User: Which surface of the target, a cadherin domain of human Cadherin-23, does this minibinder cover?
Target: QQQYSRLGLRETAGIGTSVIVVQATDRDSGDGGLVNYRILSGAEGKFEIDESTGLIITVNYLDYETKTSYMMNVSATDQAPPFNQGFCSVYITLLNELDEAVQF
Starting binder: GTLYINMRYTSDYDDDEKAVLEVFQEAERIKLDLLEKGISGLSKDDDVDFYVIVEKVSKGSRTYRVNMRFELQ

The predicted pose of the binder on its target:
Amino acid sequence: QQQYSRLGLRETAGIGTSVIVVQATDRDSGDGGLVNYRILSGAEGKFEIDESTGLIITVNYLDYETKTSYMMNVSATDQAPPFNQGFCSVYITLLNELDEAVQF
Amino acid sequence: GTLYINMRYTSDYDDDEKAVLEVFQEAERIKLDLLEKGISGLSKDDDVDFYVIVEKVSKGSRTYRVNMRFELQ
Repeated sequence: QQQYSRLGLRETAGIGTSVIVVQATDRDSGDGGLVNYRILSGAEGKFEIDESTGLIITVNYLDYETKTSYMMNVSATDQAPPFNQGFCSVYITLLNELDEAVQF
Repeated sequence: GTLYINMRYTSDYDDDEKAVLEVFQEAERIKLDLLEKGISGLSKDDDVDFYVIVEKVSKGSRTYRVNMRFELQ
């Protein structure tokens, strides 16, 4: 069971920026193929996941001074019987663009 | 170019969520150290995407495989 992280996502990332692709690896379901991905928690209104591909994108502006990291729980549900579910974590840290560097 | 770092990390936590968070935080420390040392031309000013995948080596283990991938833009 794999857990994912993107470290140093720029706080200046525009809406629609690709963050990371997750892939649930429930080997017991065989080659059923199709899964639905959902973010269960932790997105804080900033991220969404494409239900078919597992691609996580930004859907709101980010602000390092408001929140520096996110921990999301993601589910993948097999679309064929027996409808197995897999879960993973996605950890995102933000990069404070130039705000602190300019202070010197 | 792409840099891969593969390692194992053993956590003191039995709680998987705490252990995974600890592993991700350690990966962040490794990222910062590499940027400070400038390995392979990496620096805090470079456009570098950092991805980490963590997986327990076996059920019940406190040891995780950690795969880090650094992509220069």

Model: Mainly the target's strand from Q3 to L7, plus Y91 and T93 nearby. The binder's second strand pairs with that strand through backbone hydrogen bonds, while its first helix covers the adjoining side chains. All structures and binding changes here are computed, not measured.

User: Does editing the binder with D49S, Y51R and K56L help or harm binding?

Model: It harms predicted binding badly, leaving no reliable pose. Binder D49 forms a salt bridge with target R6, Y51 lies against target R6 and I20, and K56 has no steady contact. Removing an acid and adding an arginine beside R6 may turn attraction into repulsion, though no edit is isolated.

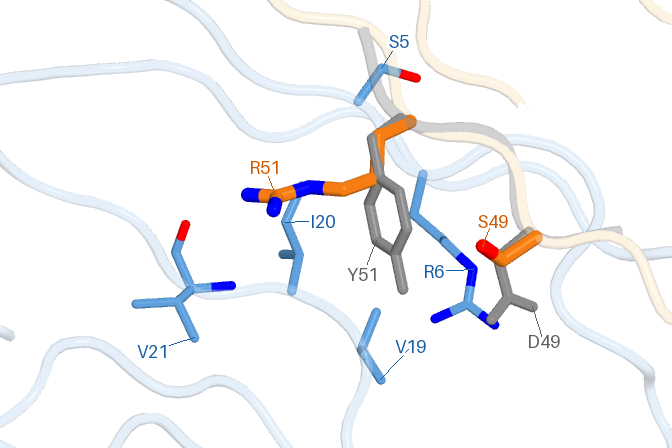
Y51R and D49S overlaid on the earlier pose near target R6 and I20, with old side chains gray, new ones orange and target residues blue. The close-ups each come from a single predicted structure, whose polar contacts are dashed; some don't hold up in repeat predictions, and the text doesn't count them.

User: True or false: the V20I, Q25K, K31F variant binds about as well as the start.

Model: False; it is predicted to bind better and becomes the parent sequence, the base for further edits. Binder I20 keeps the contact with target Q3, and K25 now grazes target Y91. F31 reaches target G8 and L95 as well as L7, which K31 already touches. A ring plausibly suits those leucines, but the edits share the credit.

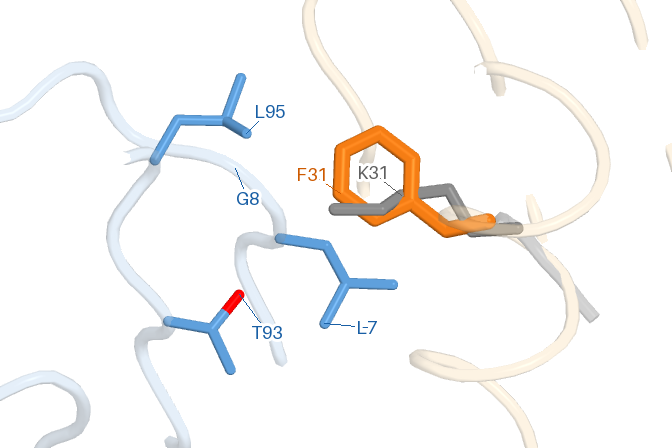
K31F beside target L7, G8 and L95.

User: Would D47E bind weaker or stronger than the parent sequence?

Model: Weaker, the prediction says. Binder D47 has a salt bridge with target R10, which E47 hardly reaches. The charge is unchanged, so the extra length probably misplaces it.

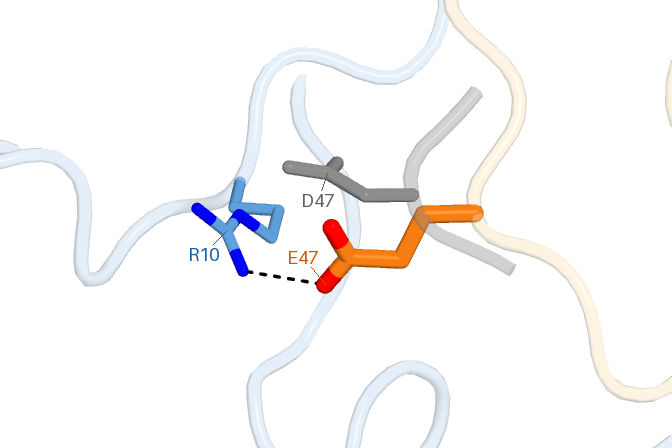
D47E beside target R10.

User: Do F50E and V52N help or harm?

Model: They harm predicted binding greatly, and no dependable pose remains. Binder F50 and V52 pair with the backbone of target L7 and S5, and both cover L7. Polar replacements are probably costly to bury against that leucine.

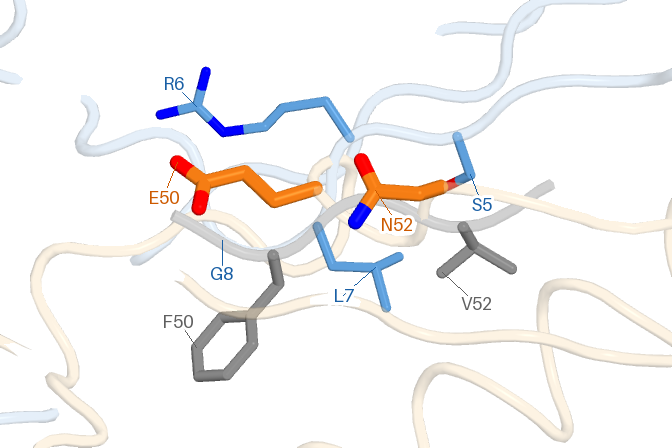
V52N and F50E overlaid on the earlier pose near target S5 and L7.

User: Claim: L42Y with D47Y leaves binding about equal. True?

Model: False; predicted binding improves, and both edits join the parent sequence. Binder position 42 has no steady contact either way. Y47 gives up the salt bridge and only brushes target R10, while binder E55 gains a hydrogen bond to target Q1's backbone. Contacts at the edited positions don't explain the gain.

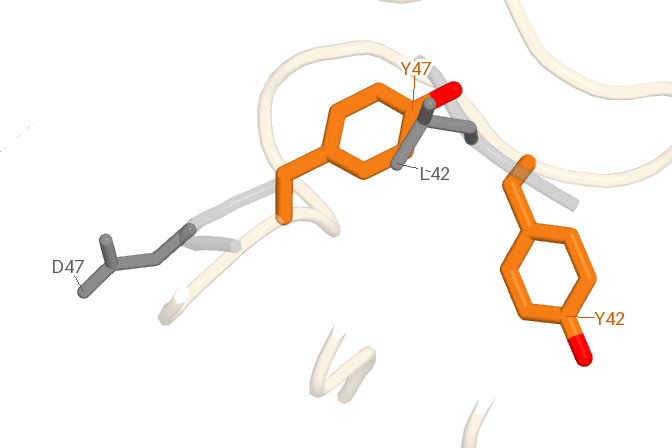
D47Y and L42Y, with the old binder overlaid on the new pose.

User: Is I53Y likely to bind weaker or stronger?

Model: Far weaker by prediction, with no trustworthy placement. Binder I53 rests against target Q2 and Y4, where a bulky ring may not fit.

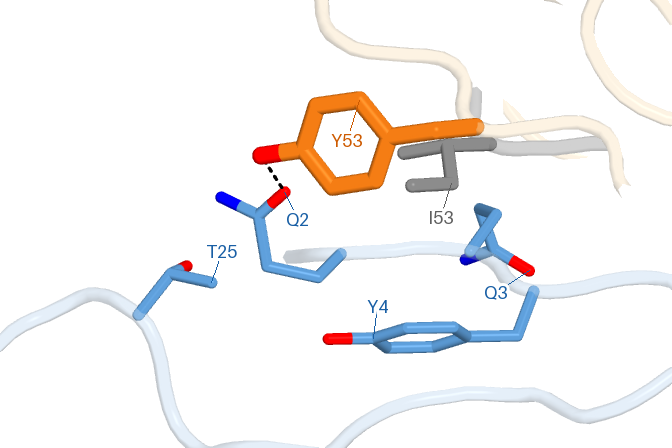
I53Y beside target Q2 and Y4.

User: Tell me plainly whether K25E, L35I and E55D together help or harm.

Model: They harm modelled binding severely, leaving the pose uncertain. Binder K25 and L35 only skim target Y91 and L95, whereas E55 touches target Q2 and hydrogen-bonds to Q1. A shorter aspartate might miss that bond, but this trial cannot separate the edits.

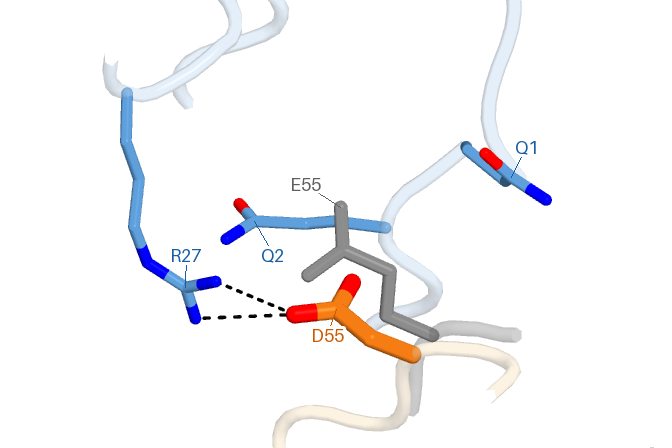
E55D near target Q1, Q2 and R27.

User: True or false: V48W and the parent sequence bind about equally.

Model: True, as predicted, and the parent sequence stays. Binder V48 only grazes target R6 and tryptophan finds no steady partner, so the added bulk seems to miss the interface.

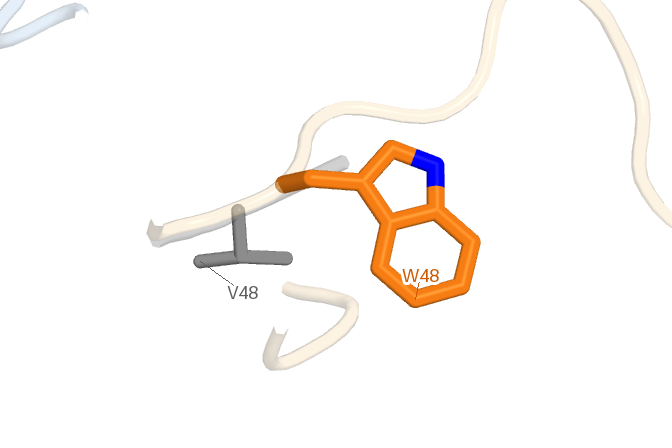
V48W on the binder.

User: Would F31Y, Y51F and V52L make binding weaker or stronger?

Model: Much weaker in the prediction, with no settled pose. Binder F31 and V52 both contact target L7, and Y51 meets target R6 and I20. An added hydroxyl or longer branch might crowd L7, though any of these edits could be responsible.

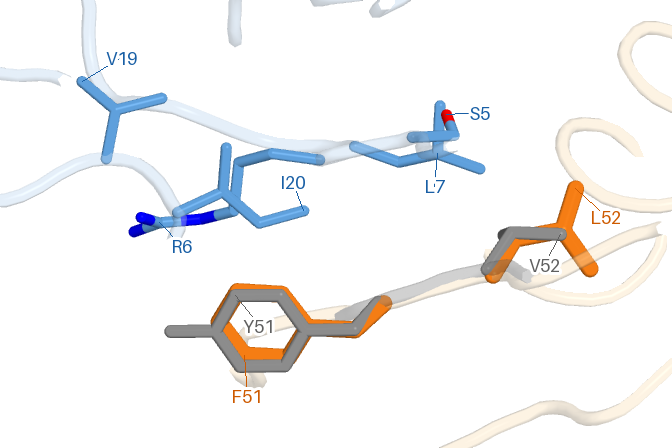
Y51F and V52L near target S5, R6, L7 and I20.

User: Does I53N help or harm?

Model: It harms computed binding greatly, and the placement becomes unreliable. Asparagine is near isoleucine's size, but polar and less suited to a strand. Together with I53Y, this suggests target Q2 and Y4 favor a compact, branched, nonpolar neighbor.

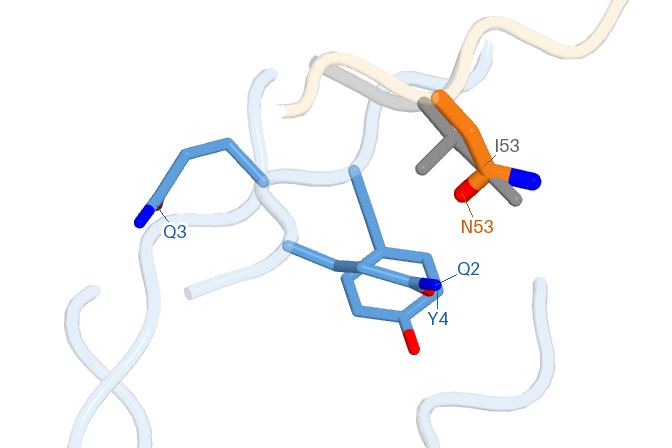
I53N beside target Q2, Q3 and Y4.

User: Claim: I20E makes little difference. True or false?

Model: False; expected binding is far worse, without a credible pose. Binder I20, like the original valine, sits against target Q3. Glutamate may bury a charge there with nothing to balance it.

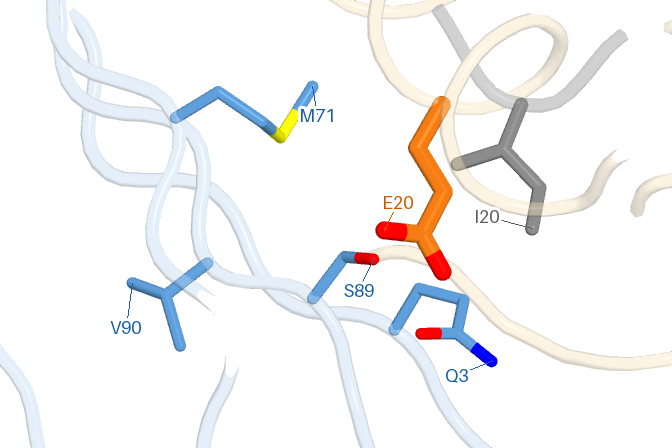
I20E overlaid on the earlier pose near target Q3, M71 and S89.

User: Would the F24M, Y51Q, E55Q variant bind weaker or stronger?

Model: Probably neither; the predictions are roughly equal, so the parent sequence stays. Binder F24 spans target Q3, Y4, S5, M71 and Y91, whereas M24 touches S5 and L7. Binder Q51 keeps target I20 but loses R6, and Q55 keeps target Q2 but loses Q1. New contacts may compensate, including binder D16 and I20 against target Q1.

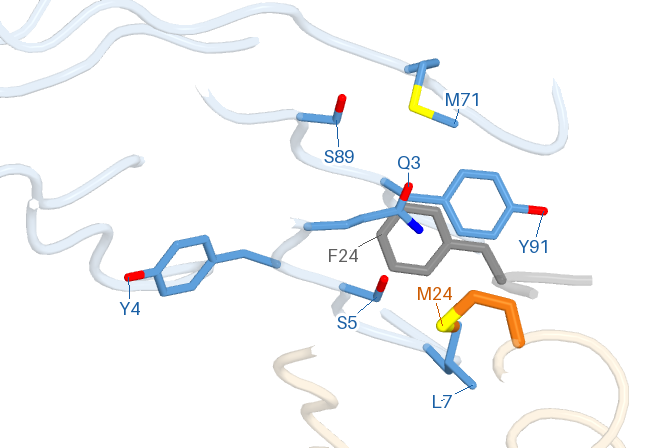
F24M among target Q3, S5, L7, M71 and Y91.

User: Do E28H and E55L help or harm?

Model: They harm predicted binding heavily, with no clear pose. Binder E28 hydrogen-bonds to target Y91 and touches T93, and histidine may not reproduce that geometry. Leucine's side chain cannot make binder E55's bond to target Q1, though the previous trial tolerates losing it. Neither edit is tested alone.

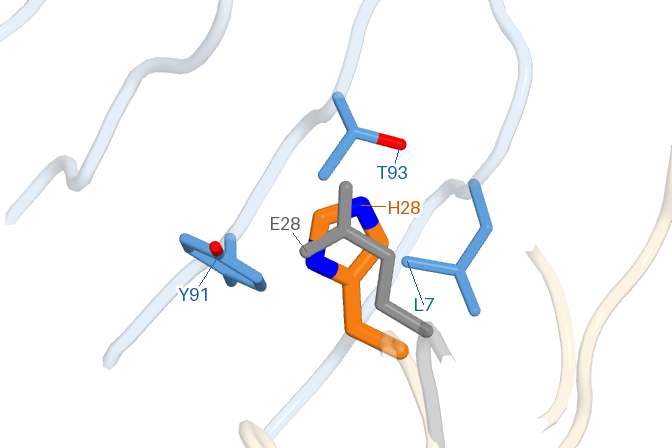
E28H near target L7, Y91 and T93.

User: True or false: A27F binds about like the parent sequence.

Model: False; it is modelled to bind far worse and has no convincing placement. Binder A27 lies just within reach of target L7, so a large ring could wedge the helix away.

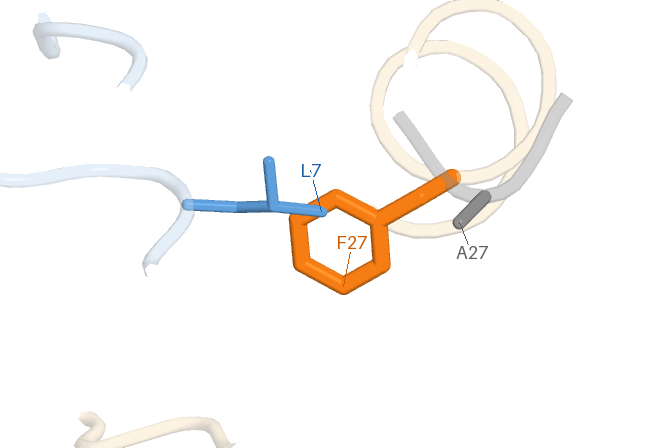
A27F overlaid on the earlier pose beside target L7.

User: Weaker or stronger with F31I and F50Y?

Model: Far weaker, as computed, with the pose in doubt. Both binder phenylalanines lean on target L7. Isoleucine may cover it poorly, or tyrosine may bury a hydroxyl; the trial doesn't distinguish these.

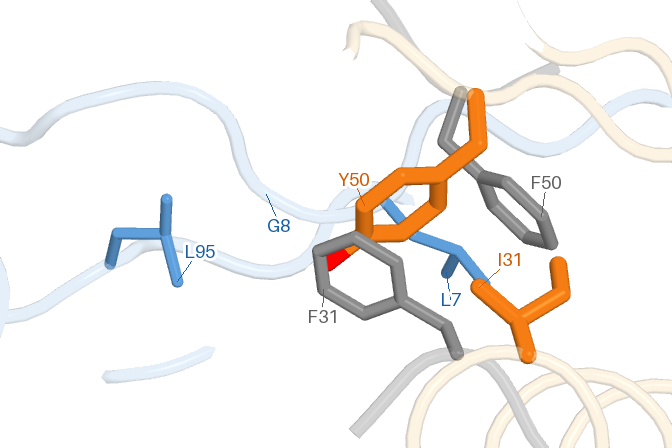
F50Y and F31I near target L7, G8 and L95.

User: Does F50A help or harm?

Model: It helps predicted binding and enters the parent sequence. Binder A50 keeps both the backbone hydrogen bond and the packing that F50 has with target L7. Those contacts don't explain the gain, though a smaller nonpolar group might ease crowding.

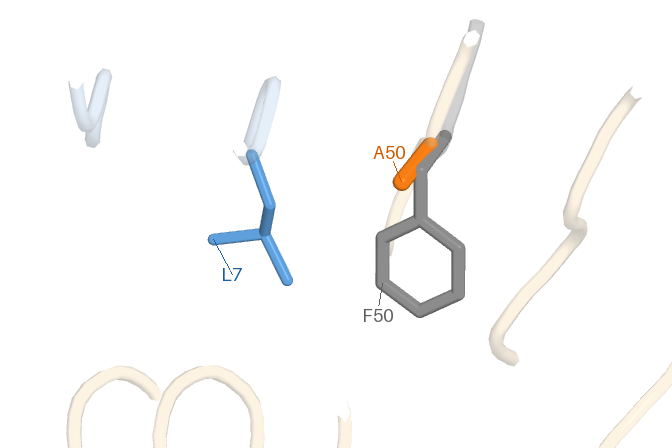
F50A beside target L7.

User: Claim: F24N with V52Q leaves binding about equal. True?

Model: False; predicted binding is far worse. Binder N24 gains hydrogen bonds to target Q3 and S5, and Q52 adds one to S5. But position 24 loses target Y4 and M71, position 52 loses target L7, and binder L21 leaves target M71 and Y91. The polar bonds apparently cannot repay the lost packing.

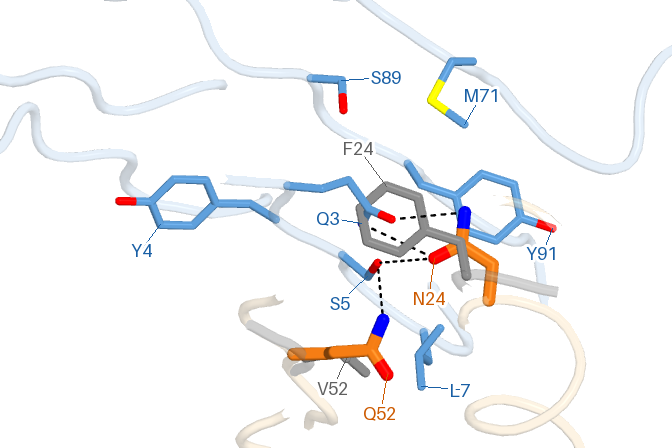
F24N and V52Q among target Q3, S5, L7, M71 and Y91.

User: Would L21V with F31M bind weaker or stronger?

Model: Much weaker by prediction, with no secure pose. Binder L21 covers target M71 and Y91, and F31 covers target L7 and G8. Valine may fall short and methionine lacks a flat face, but their separate effects are unknown.

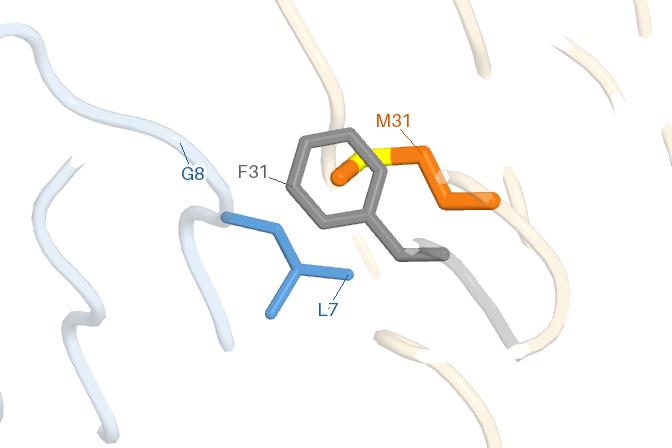
F31M beside target L7 and G8.

User: Which design comes out best overall?

Model: The one carrying V20I, Q25K, K31F, L42Y, D47Y and F50A, predicted to bind far better than the start, with a confidently modelled interface.
Final binder: GTLYINMRYTSDYDDDEKAILEVFKEAERIFLDLLEKGISGYSKDDYVDAYVIVEKVSKGSRTYRVNMRFELQ

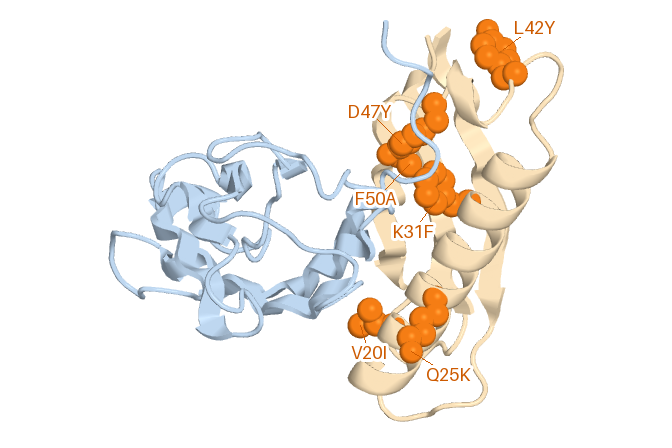
The final complex, with the target pale blue, the binder pale orange and side chains that differ from the start as orange spheres.

User: What does this target want from a binder?

Model: The predictions favor a strand whose positions 50, 52 and 54 pair with the backbone of target L7, S5 and Q3, with compact nonpolar side chains at A50, V52 and I53. On the binder's helix they favor nonpolar I20, L21 and F24 over target Q3, M71 and Y91, a small residue at 27, and F31 against target L7.

Polar contacts border this core: binder D49 with target R6, E28 with target Y91 and, in the final model, Y47 with the backbone of target L7 and G8. Methionine at binder position 24 and glutamines at 51 and 55 are tolerated together.

The predictions disfavor charged or amide side chains in the nonpolar core, even where they add hydrogen bonds, and large rings at binder positions 27 and 53. The evidence is firmest at 20, 27, 50 and 53, where single edits isolate the effect.